Interviewer: The target is the LPS-assembly lipoprotein LptE from Gammaproteobacteria: MMNRRGFLALFVLGVLAGCGFQLRDTEDSMGQLPKDLRIEATDPYSPIVQKITRKLSRQGVRIISANSAPTLKLTLPKVSERVLGPISDTEDQTELALEMTYSLLGQDLINLVTETKVRVNLIYIASSATTSAENQSVAQLRRSLEEDLALQVVSSIRISYKQAVKQTKKSKTN

The starting minibinder is: NEFIKRLLELAKQVKESDDVDDLEMLIYLAMMRVERANVKGMDKMLKEYEKLLKIIREKRRRLRQQ

The predicted pose of the binder on its target:
Amino acid sequence: MMNRRGFLALFVLGVLAGCGFQLRDTEDSMGQLPKDLRIEATDPYSPIVQKITRKLSRQGVRIISANSAPTLKLTLPKVSERVLGPISDTEDQTELALEMTYSLLGQDLINLVTETKVRVNLIYIASSATTSAENQSVAQLRRSLEEDLALQVVSSIRISYKQAVKQTKKSKTN
Amino acid sequence: NEFIKRLLELAKQVKESDDVDDLEMLIYLAMMRVERANVKGMDKMLKEYEKLLKIIREKRRRLRQQ
Repeated sequence: MMNRRGFLALFVLGVLAGCGFQLRDTEDSMGQLPKDLRIEATDPYSPIVQKITRKLSRQGVRIISANSAPTLKLTLPKVSERVLGPISDTEDQTELALEMTYSLLGQDLINLVTETKVRVNLIYIASSATTSAENQSVAQLRRSLEEDLALQVVSSIRISYKQAVKQTKKSKTN
Repeated sequence: NEFIKRLLELAKQVKESDDVDDLEMLIYLAMMRVERANVKGMDKMLKEYEKLLKIIREKRRRLRQQ
């Protein structure tokens, strides 16, 4: 039994060493965000825009209304549905997708990140249902897609902004 | 037909319900299903759905500006 406690201690130390990789994903290696950001959205009260704003704030971005900050432009989300094939006489395997376009403008209307499309999807079984059952199913699907889209949009911004900052520095040094 | 029945049902819910986020998704789905079926009156039904989406977005703004 004593040797098993020593084995577990070594396993725990190995897991803690792996946590450095996770920190690298969030702060050191997986992109960069501006300190201040103005958000311009067609529907600022939509759940997707609210989720994106919250995720950016949690990652240290100060959301302000001043024109001195870079502007993140967010379009209305585009919904798509595609029938993949029948499961039965009354049920279809169906892809439901949510897509959003963003762009990032700096001061003096410099285009830091050109319009970038982000798309998420899920697969569900579409069938005839009562109105109540359909409404409940759609609510769950909507929330799942919106959470995924918000995560992917913020991740895309981090990567694209880091690349844009690199490109700007190269231009200035020439 | 079933497409017109669904349009009228959703129009009623837009008037009577504050579940604007769920209603918006239901309307998008209904529009795509009308378009995929390519039924007679499709363009008119899609225009009516666009009107409902405008009402929903204004309703969302009003509810969340408080």

Designer: Every structure and outcome here is a computational prediction, not an assay result.

Interviewer: What is the expected binding outcome of the first step, Q13E+Y28F+R60L+R61Q?

Designer: Binding is predicted to be much weaker. The pose shifts. On binder helix 2, Phe28 reaches beyond the target's Val79 to Leu96, Leu98, Val138 and Arg142, while on helix 1, Glu13 hydrogen-bonds to target Asn135. But helix 3 loses its arginines' contacts with the target's Asp43, Tyr45 and Ser46, which may outweigh those gains.

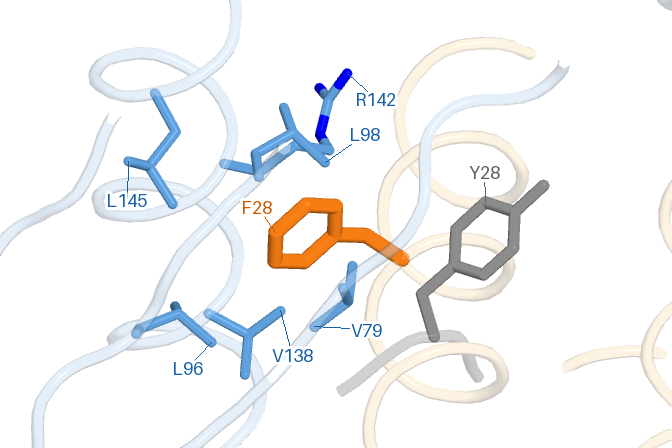
Y28F near target Val79, Leu96 and Val138, with the old binder overlaid on the new pose; old side chains are gray, new ones orange and target residues blue. Here and below, any dashes link polar atoms that lie close in one sampled model; the text counts only contacts that most of the models share.

Interviewer: Would dropping Q13M+M25F+L26F+M32L mean missing a better binder?

Designer: Yes, it's predicted to bind better, and it becomes the baseline. On helix 2, Phe25 keeps methionine's contacts and adds target Leu96, while Phe26 adds target Ala139 to Asn135 and Val138. The rings plausibly cover this largely nonpolar surface more fully, though neither is tested alone. Binder Leu32 gives up contact with target Glu81, and Met13 only grazes target Asn135.

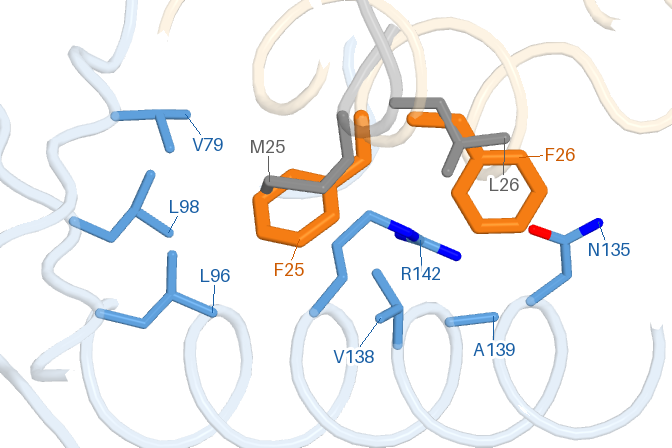
M25F and L26F beside target Val79, Leu96, Val138 and Ala139.

Interviewer: Would D21E+L29F+R60M+R64N hurt how this binder sticks?

Designer: Yes, it's predicted to hurt badly, leaving no reliable pose. Binder Arg60's salt bridge to target Asp43 goes, as does Arg64, which hydrogen-bonds to the backbone of target Tyr45. A ring at binder position 29 might also crowd target Glu81 and Val138.

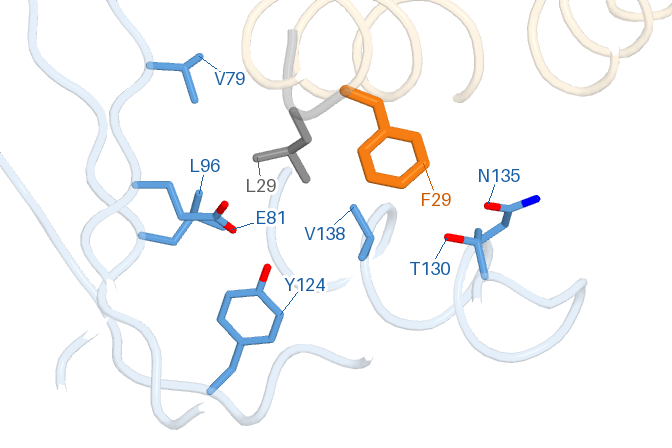
L29F overlaid on the baseline pose, near target Glu81 and Val138.

Interviewer: Does F3T+Y28K+L29I push affinity up or down?

Designer: Up, by prediction, so this is the new baseline. On helix 2, Ile29 trades the target's Glu81 and Val138 for Leu96, perhaps a better match for a branched hydrocarbon. Lys28 rests against target Val79 as tyrosine does, and position 3 stays off the interface. No single mutation can take the credit.

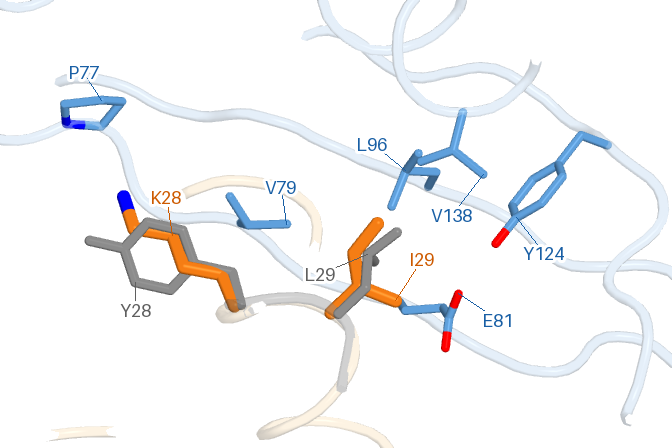
L29I and Y28K near target Val79 and Leu96.

Interviewer: Does I4L+K5D+K47E weaken the interaction?

Designer: Yes, severely in the prediction, with no dependable pose. These positions on binder helices 1 and 3 have no lasting target contact, so contacts don't explain it. Swapping lysines for acids might disturb the binder's charge balance.

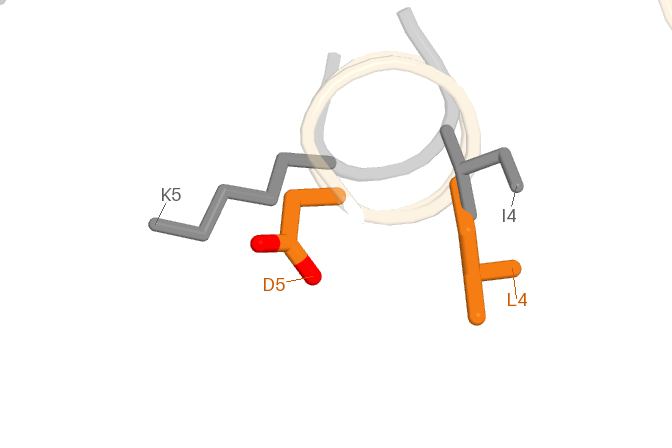
I4L and K5D overlaid on the baseline pose, with no target residue close enough to draw.

Interviewer: What should we expect from M13W+F26M+L32F+R33L?

Designer: Predicted binding is greatly diminished, and no convincing pose emerges. On helix 2, Arg33 forms a salt bridge with target Glu81 and a hydrogen bond to target Tyr124, and leucine can make neither. The binder also loses its Phe26 ring and gains bulk at 13 and 32.

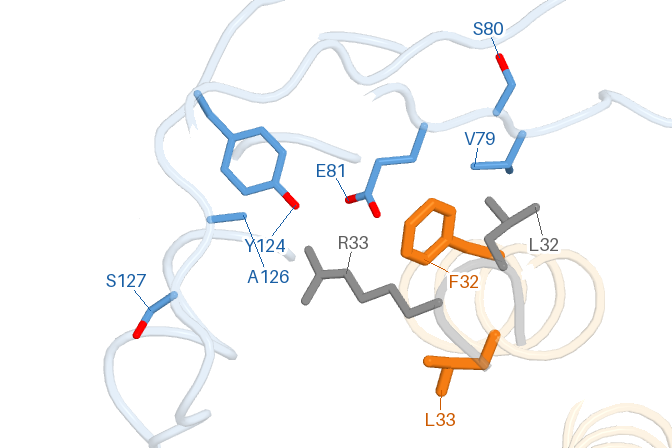
L32F and R33L overlaid on the baseline pose, near target Ser80, Glu81 and Tyr124.

Interviewer: If I set aside R6K+D21E+F26K+R61Q, would I miss a better binder?

Designer: No, it's expected to bind about the same, and the baseline stays. Binder Lys26 still lies against target Asn135 and Val138 and adds a hydrogen bond to Asn135's backbone. Lys6 keeps its bond to target Asn135, and Glu21 stays on target Pro47. Helix 3 loosens around the target's Asp43 and Tyr45, but a new salt bridge from binder Arg33 to target Glu134 may help compensate.

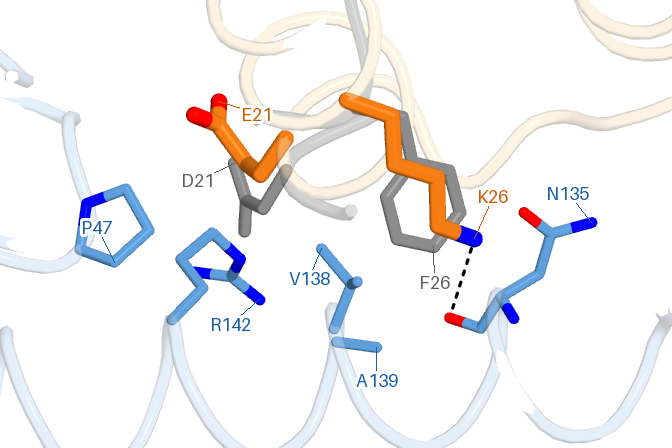
F26K and D21E near target Asn135, Val138 and Pro47.

Interviewer: Would K12E+K15R+K44E hurt binding?

Designer: Yes, it's predicted to hurt. These sites on helices 1 and 3 lack stable target contacts before and after, so the interface offers no explanation. As in step 5, binder lysines become acids, hinting at a charge effect.

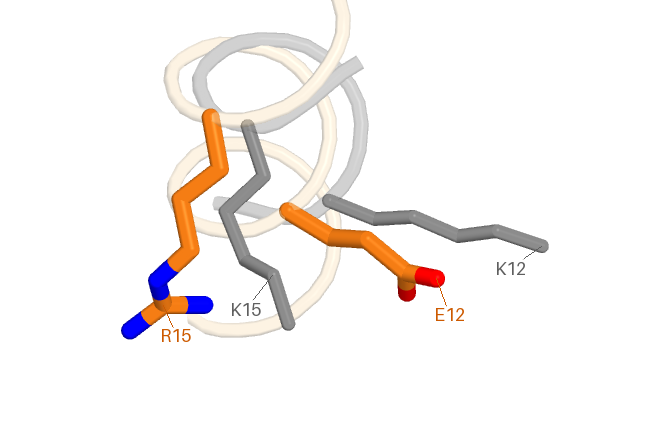
K12E and K15R, with no target residue close enough to draw.

Interviewer: Which way does E2K+D22A+F26M+R60Q move affinity?

Designer: Down, by prediction. Alanine cannot keep binder Asp22's salt bridges to target Arg142 and Arg143, and Met26 retains only target Asn135. Binder Gln60 loses contact, although Arg64 takes over the pairing with target Asp43. Lys2 merely brushes target Ser128.

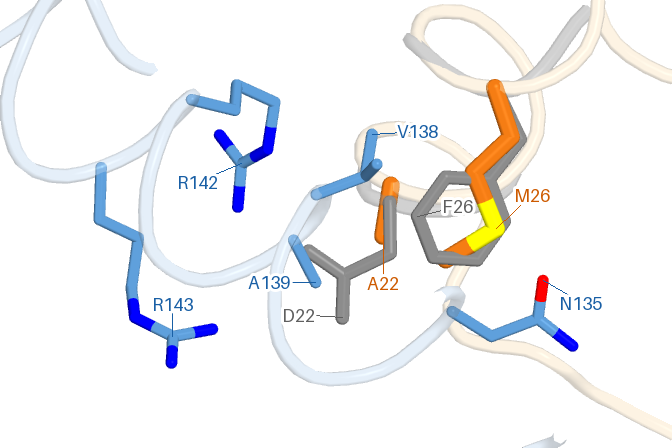
F26M and D22A near target Asn135, Arg142 and Arg143.

Interviewer: Is the interaction weakened by E2Q+R33N+R60P+Q65G?

Designer: Yes, sharply in the model, which finds no trustworthy pose. The binder gives up the arginines that pair with target Glu81 and Asp43, plus Gln65's hydrogen bond to target Tyr45. Proline and glycine may also destabilize the end of helix 3.

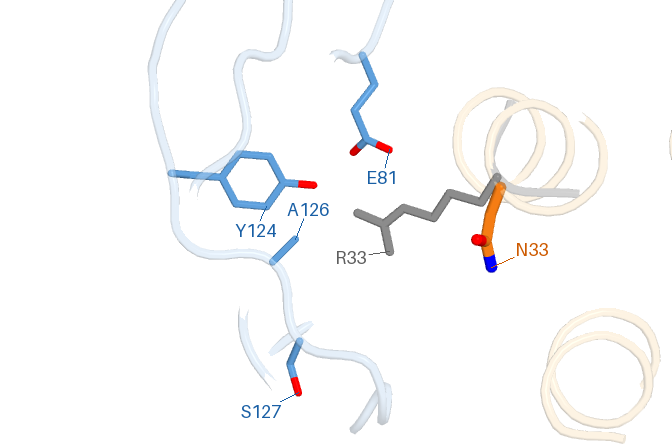
R33N overlaid on the baseline pose, near target Glu81 and Tyr124.

Interviewer: What is the likely outcome of D22L+F25H+R36F+Q65R?

Designer: The computed binding is far weaker, without a settled pose. Nonpolar residues replace binder Asp22 and Arg36, removing salt bridges to target Arg142, Arg143 and Glu81. Histidine at 25 also brings polarity where phenylalanine covers the target's Val79, Leu96 and Val138.

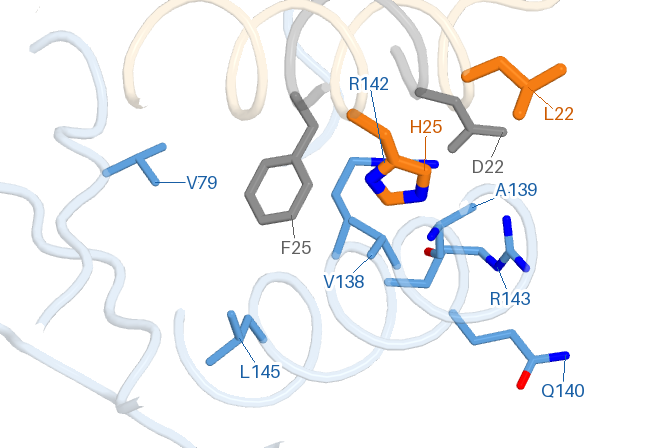
F25H and D22L overlaid on the baseline pose, near target Val79, Val138, Arg142 and Arg143.

Interviewer: Would leaving out M13W+D21E+L32R+R36H cost us a better binder?

Designer: No, predicted binding falls steeply and the pose is uncertain. Binder Arg32 puts charge where leucine meets target Val79 and Ser80, and the shorter, mostly neutral His36 is a poor substitute partner for target Glu81. D21E seems a less likely cause, since step 7 tolerates it.

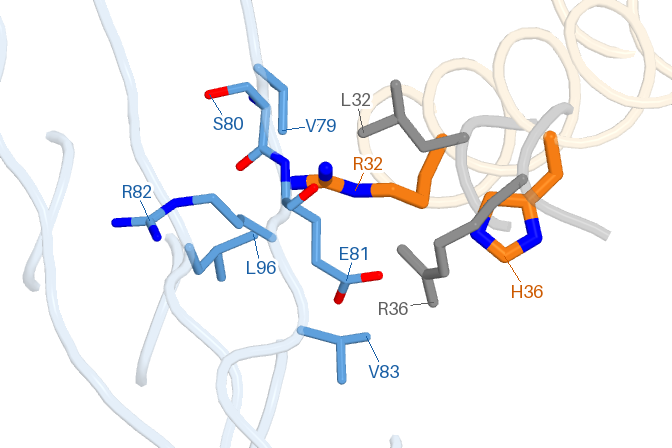
R36H and L32R overlaid on the baseline pose, near target Val79, Glu81 and Val83.

Interviewer: Would F25Y+I29V+R36M+R60H hurt the binder's hold?

Designer: Yes, a large loss is predicted, with no credible pose. Binder Tyr25 brings a hydroxyl to a greasy patch, and the smaller Val29 may fall short of target Leu96. The arginines facing target Glu81 and Asp43 go too, so the cause stays open.

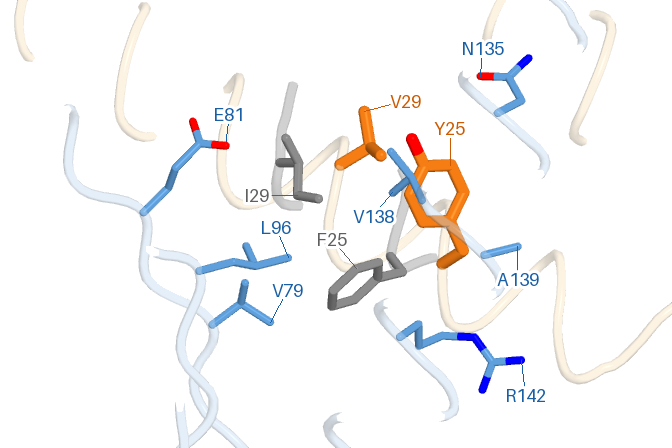
F25Y and I29V overlaid on the baseline pose, near target Val79, Leu96 and Val138.

Interviewer: Does E2D+R6E+I29R+R33I raise or lower affinity?

Designer: Far lower, by prediction, and the pose is unresolved. On helix 1, Glu6 reverses the charge of a residue touching target Thr130 and Asn135. On helix 2, charge arrives beside the target's Leu96 and disappears opposite its Glu81, plausibly a mismatch at both sites.

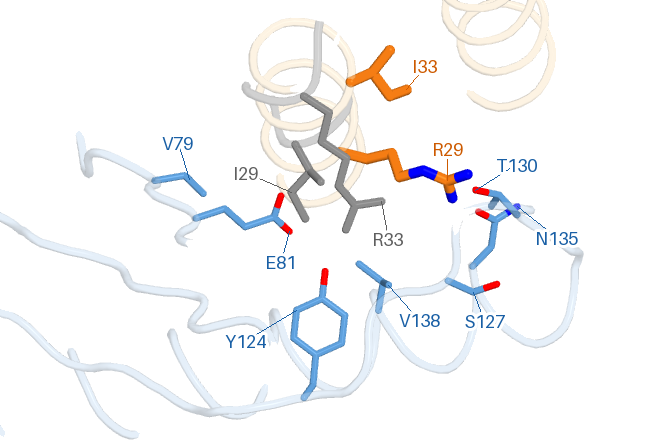
I29R and R33I overlaid on the baseline pose, near target Val79, Glu81 and Tyr124.

Interviewer: Does E2F+E9D+R60L weaken the interaction?

Designer: Yes, greatly, according to the model. The pose shifts: binder Phe2 finds the target's Thr90, Glu91 and Asp92, while Arg6 leaves target Thr130 and Asn135 for Val83 and Asp92. Binder Leu60 loses the target's Asp43 loop, as in step 1. The new contacts apparently don't repay the losses.

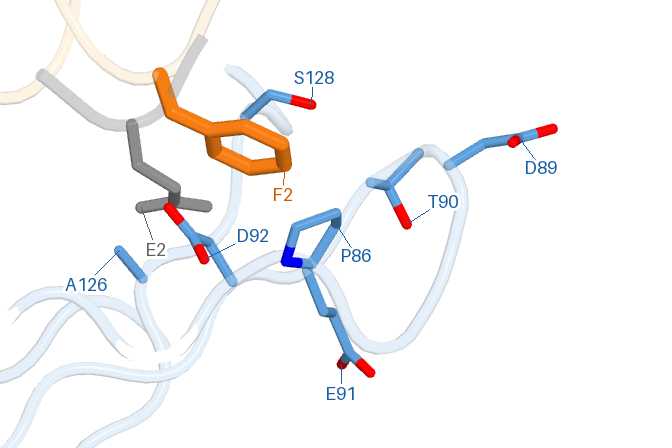
E2F near target Thr90, Glu91 and Asp92, with the old binder overlaid on the new pose.

Interviewer: What binding outcome do you expect for E2N+R6L+D21H+L32F?

Designer: It's expected to bind much more weakly, with no clear pose. Binder Leu6 cannot reproduce arginine's hydrogen bond to target Asn135. His21 changes the contact with target Pro47, and Phe32 may be too bulky against target Val79 and Ser80.

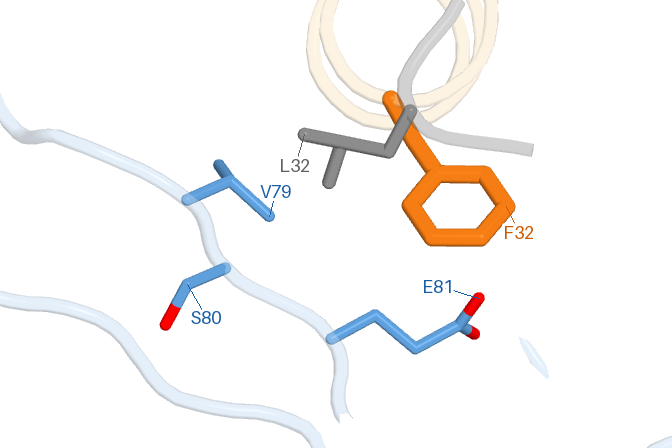
L32F overlaid on the baseline pose, near target Val79, Ser80 and Glu81.

Interviewer: Would I miss a better binder by dropping L32M+R61Y+R64M?

Designer: No, binding is predicted to decline heavily, with no secure pose. Binder Met32 simply restores the starting residue, so suspicion falls on helix 3. There, Arg61 and Arg64 lie against target Tyr45, and methionine can't supply Arg64's side-chain hydrogen bond.

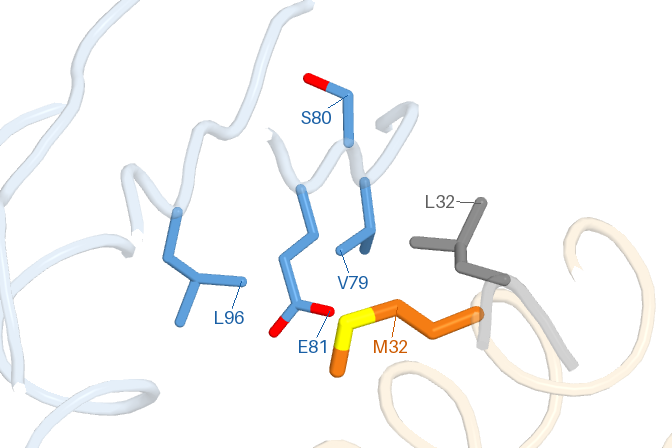
L32M overlaid on the baseline pose, near target Val79, Ser80 and Glu81.

Interviewer: Which design is best overall?

Designer: The step 4 design, carrying F3T+Q13M+M25F+L26F+Y28K+L29I+M32L. It has a confidently modelled interface and is predicted to bind far better than the start: NETIKRLLELAKMVKESDDVDDLEFFIKIAMLRVERANVKGMDKMLKEYEKLLKIIREKRRRLRQQ

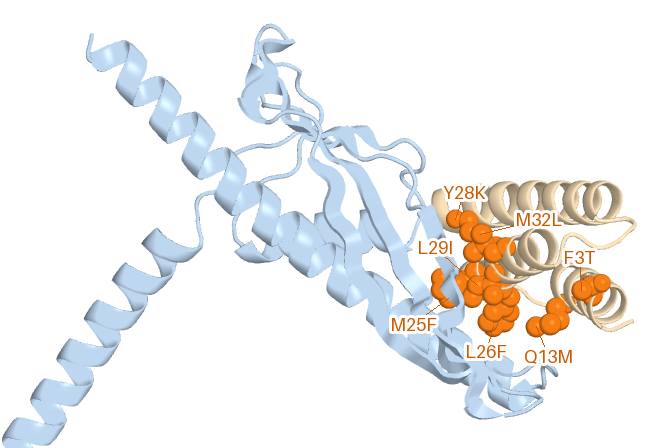
The final complex, with the target pale blue, the binder pale orange and side chains that differ from the start as orange spheres.

Interviewer: What does this target want from a binder?

Designer: The predictions favor a nonpolar center on helix 2, with Phe25, Ile29 and Leu32 covering the target's Val79, Leu96 and Val138. Binder position 26 suits phenylalanine, though lysine appears tolerable.

Around that center, they favor matched charges: binder Asp22 facing target Arg142 and Arg143, and binder Arg33 and Arg36 facing target Glu81. On helix 3, they favor Arg60, Arg61, Arg64 and Gln65 along the target's Asp43 and Tyr45 loop, and on helix 1, a hydrogen-bond donor at position 6 for target Asn135.

They disfavor stripping those charges, placing polar groups at binder positions 25 or 29, adding bulk at 32, and turning lysines away from the interface into acids. Because the mutations always come in groups, each preference remains an inference.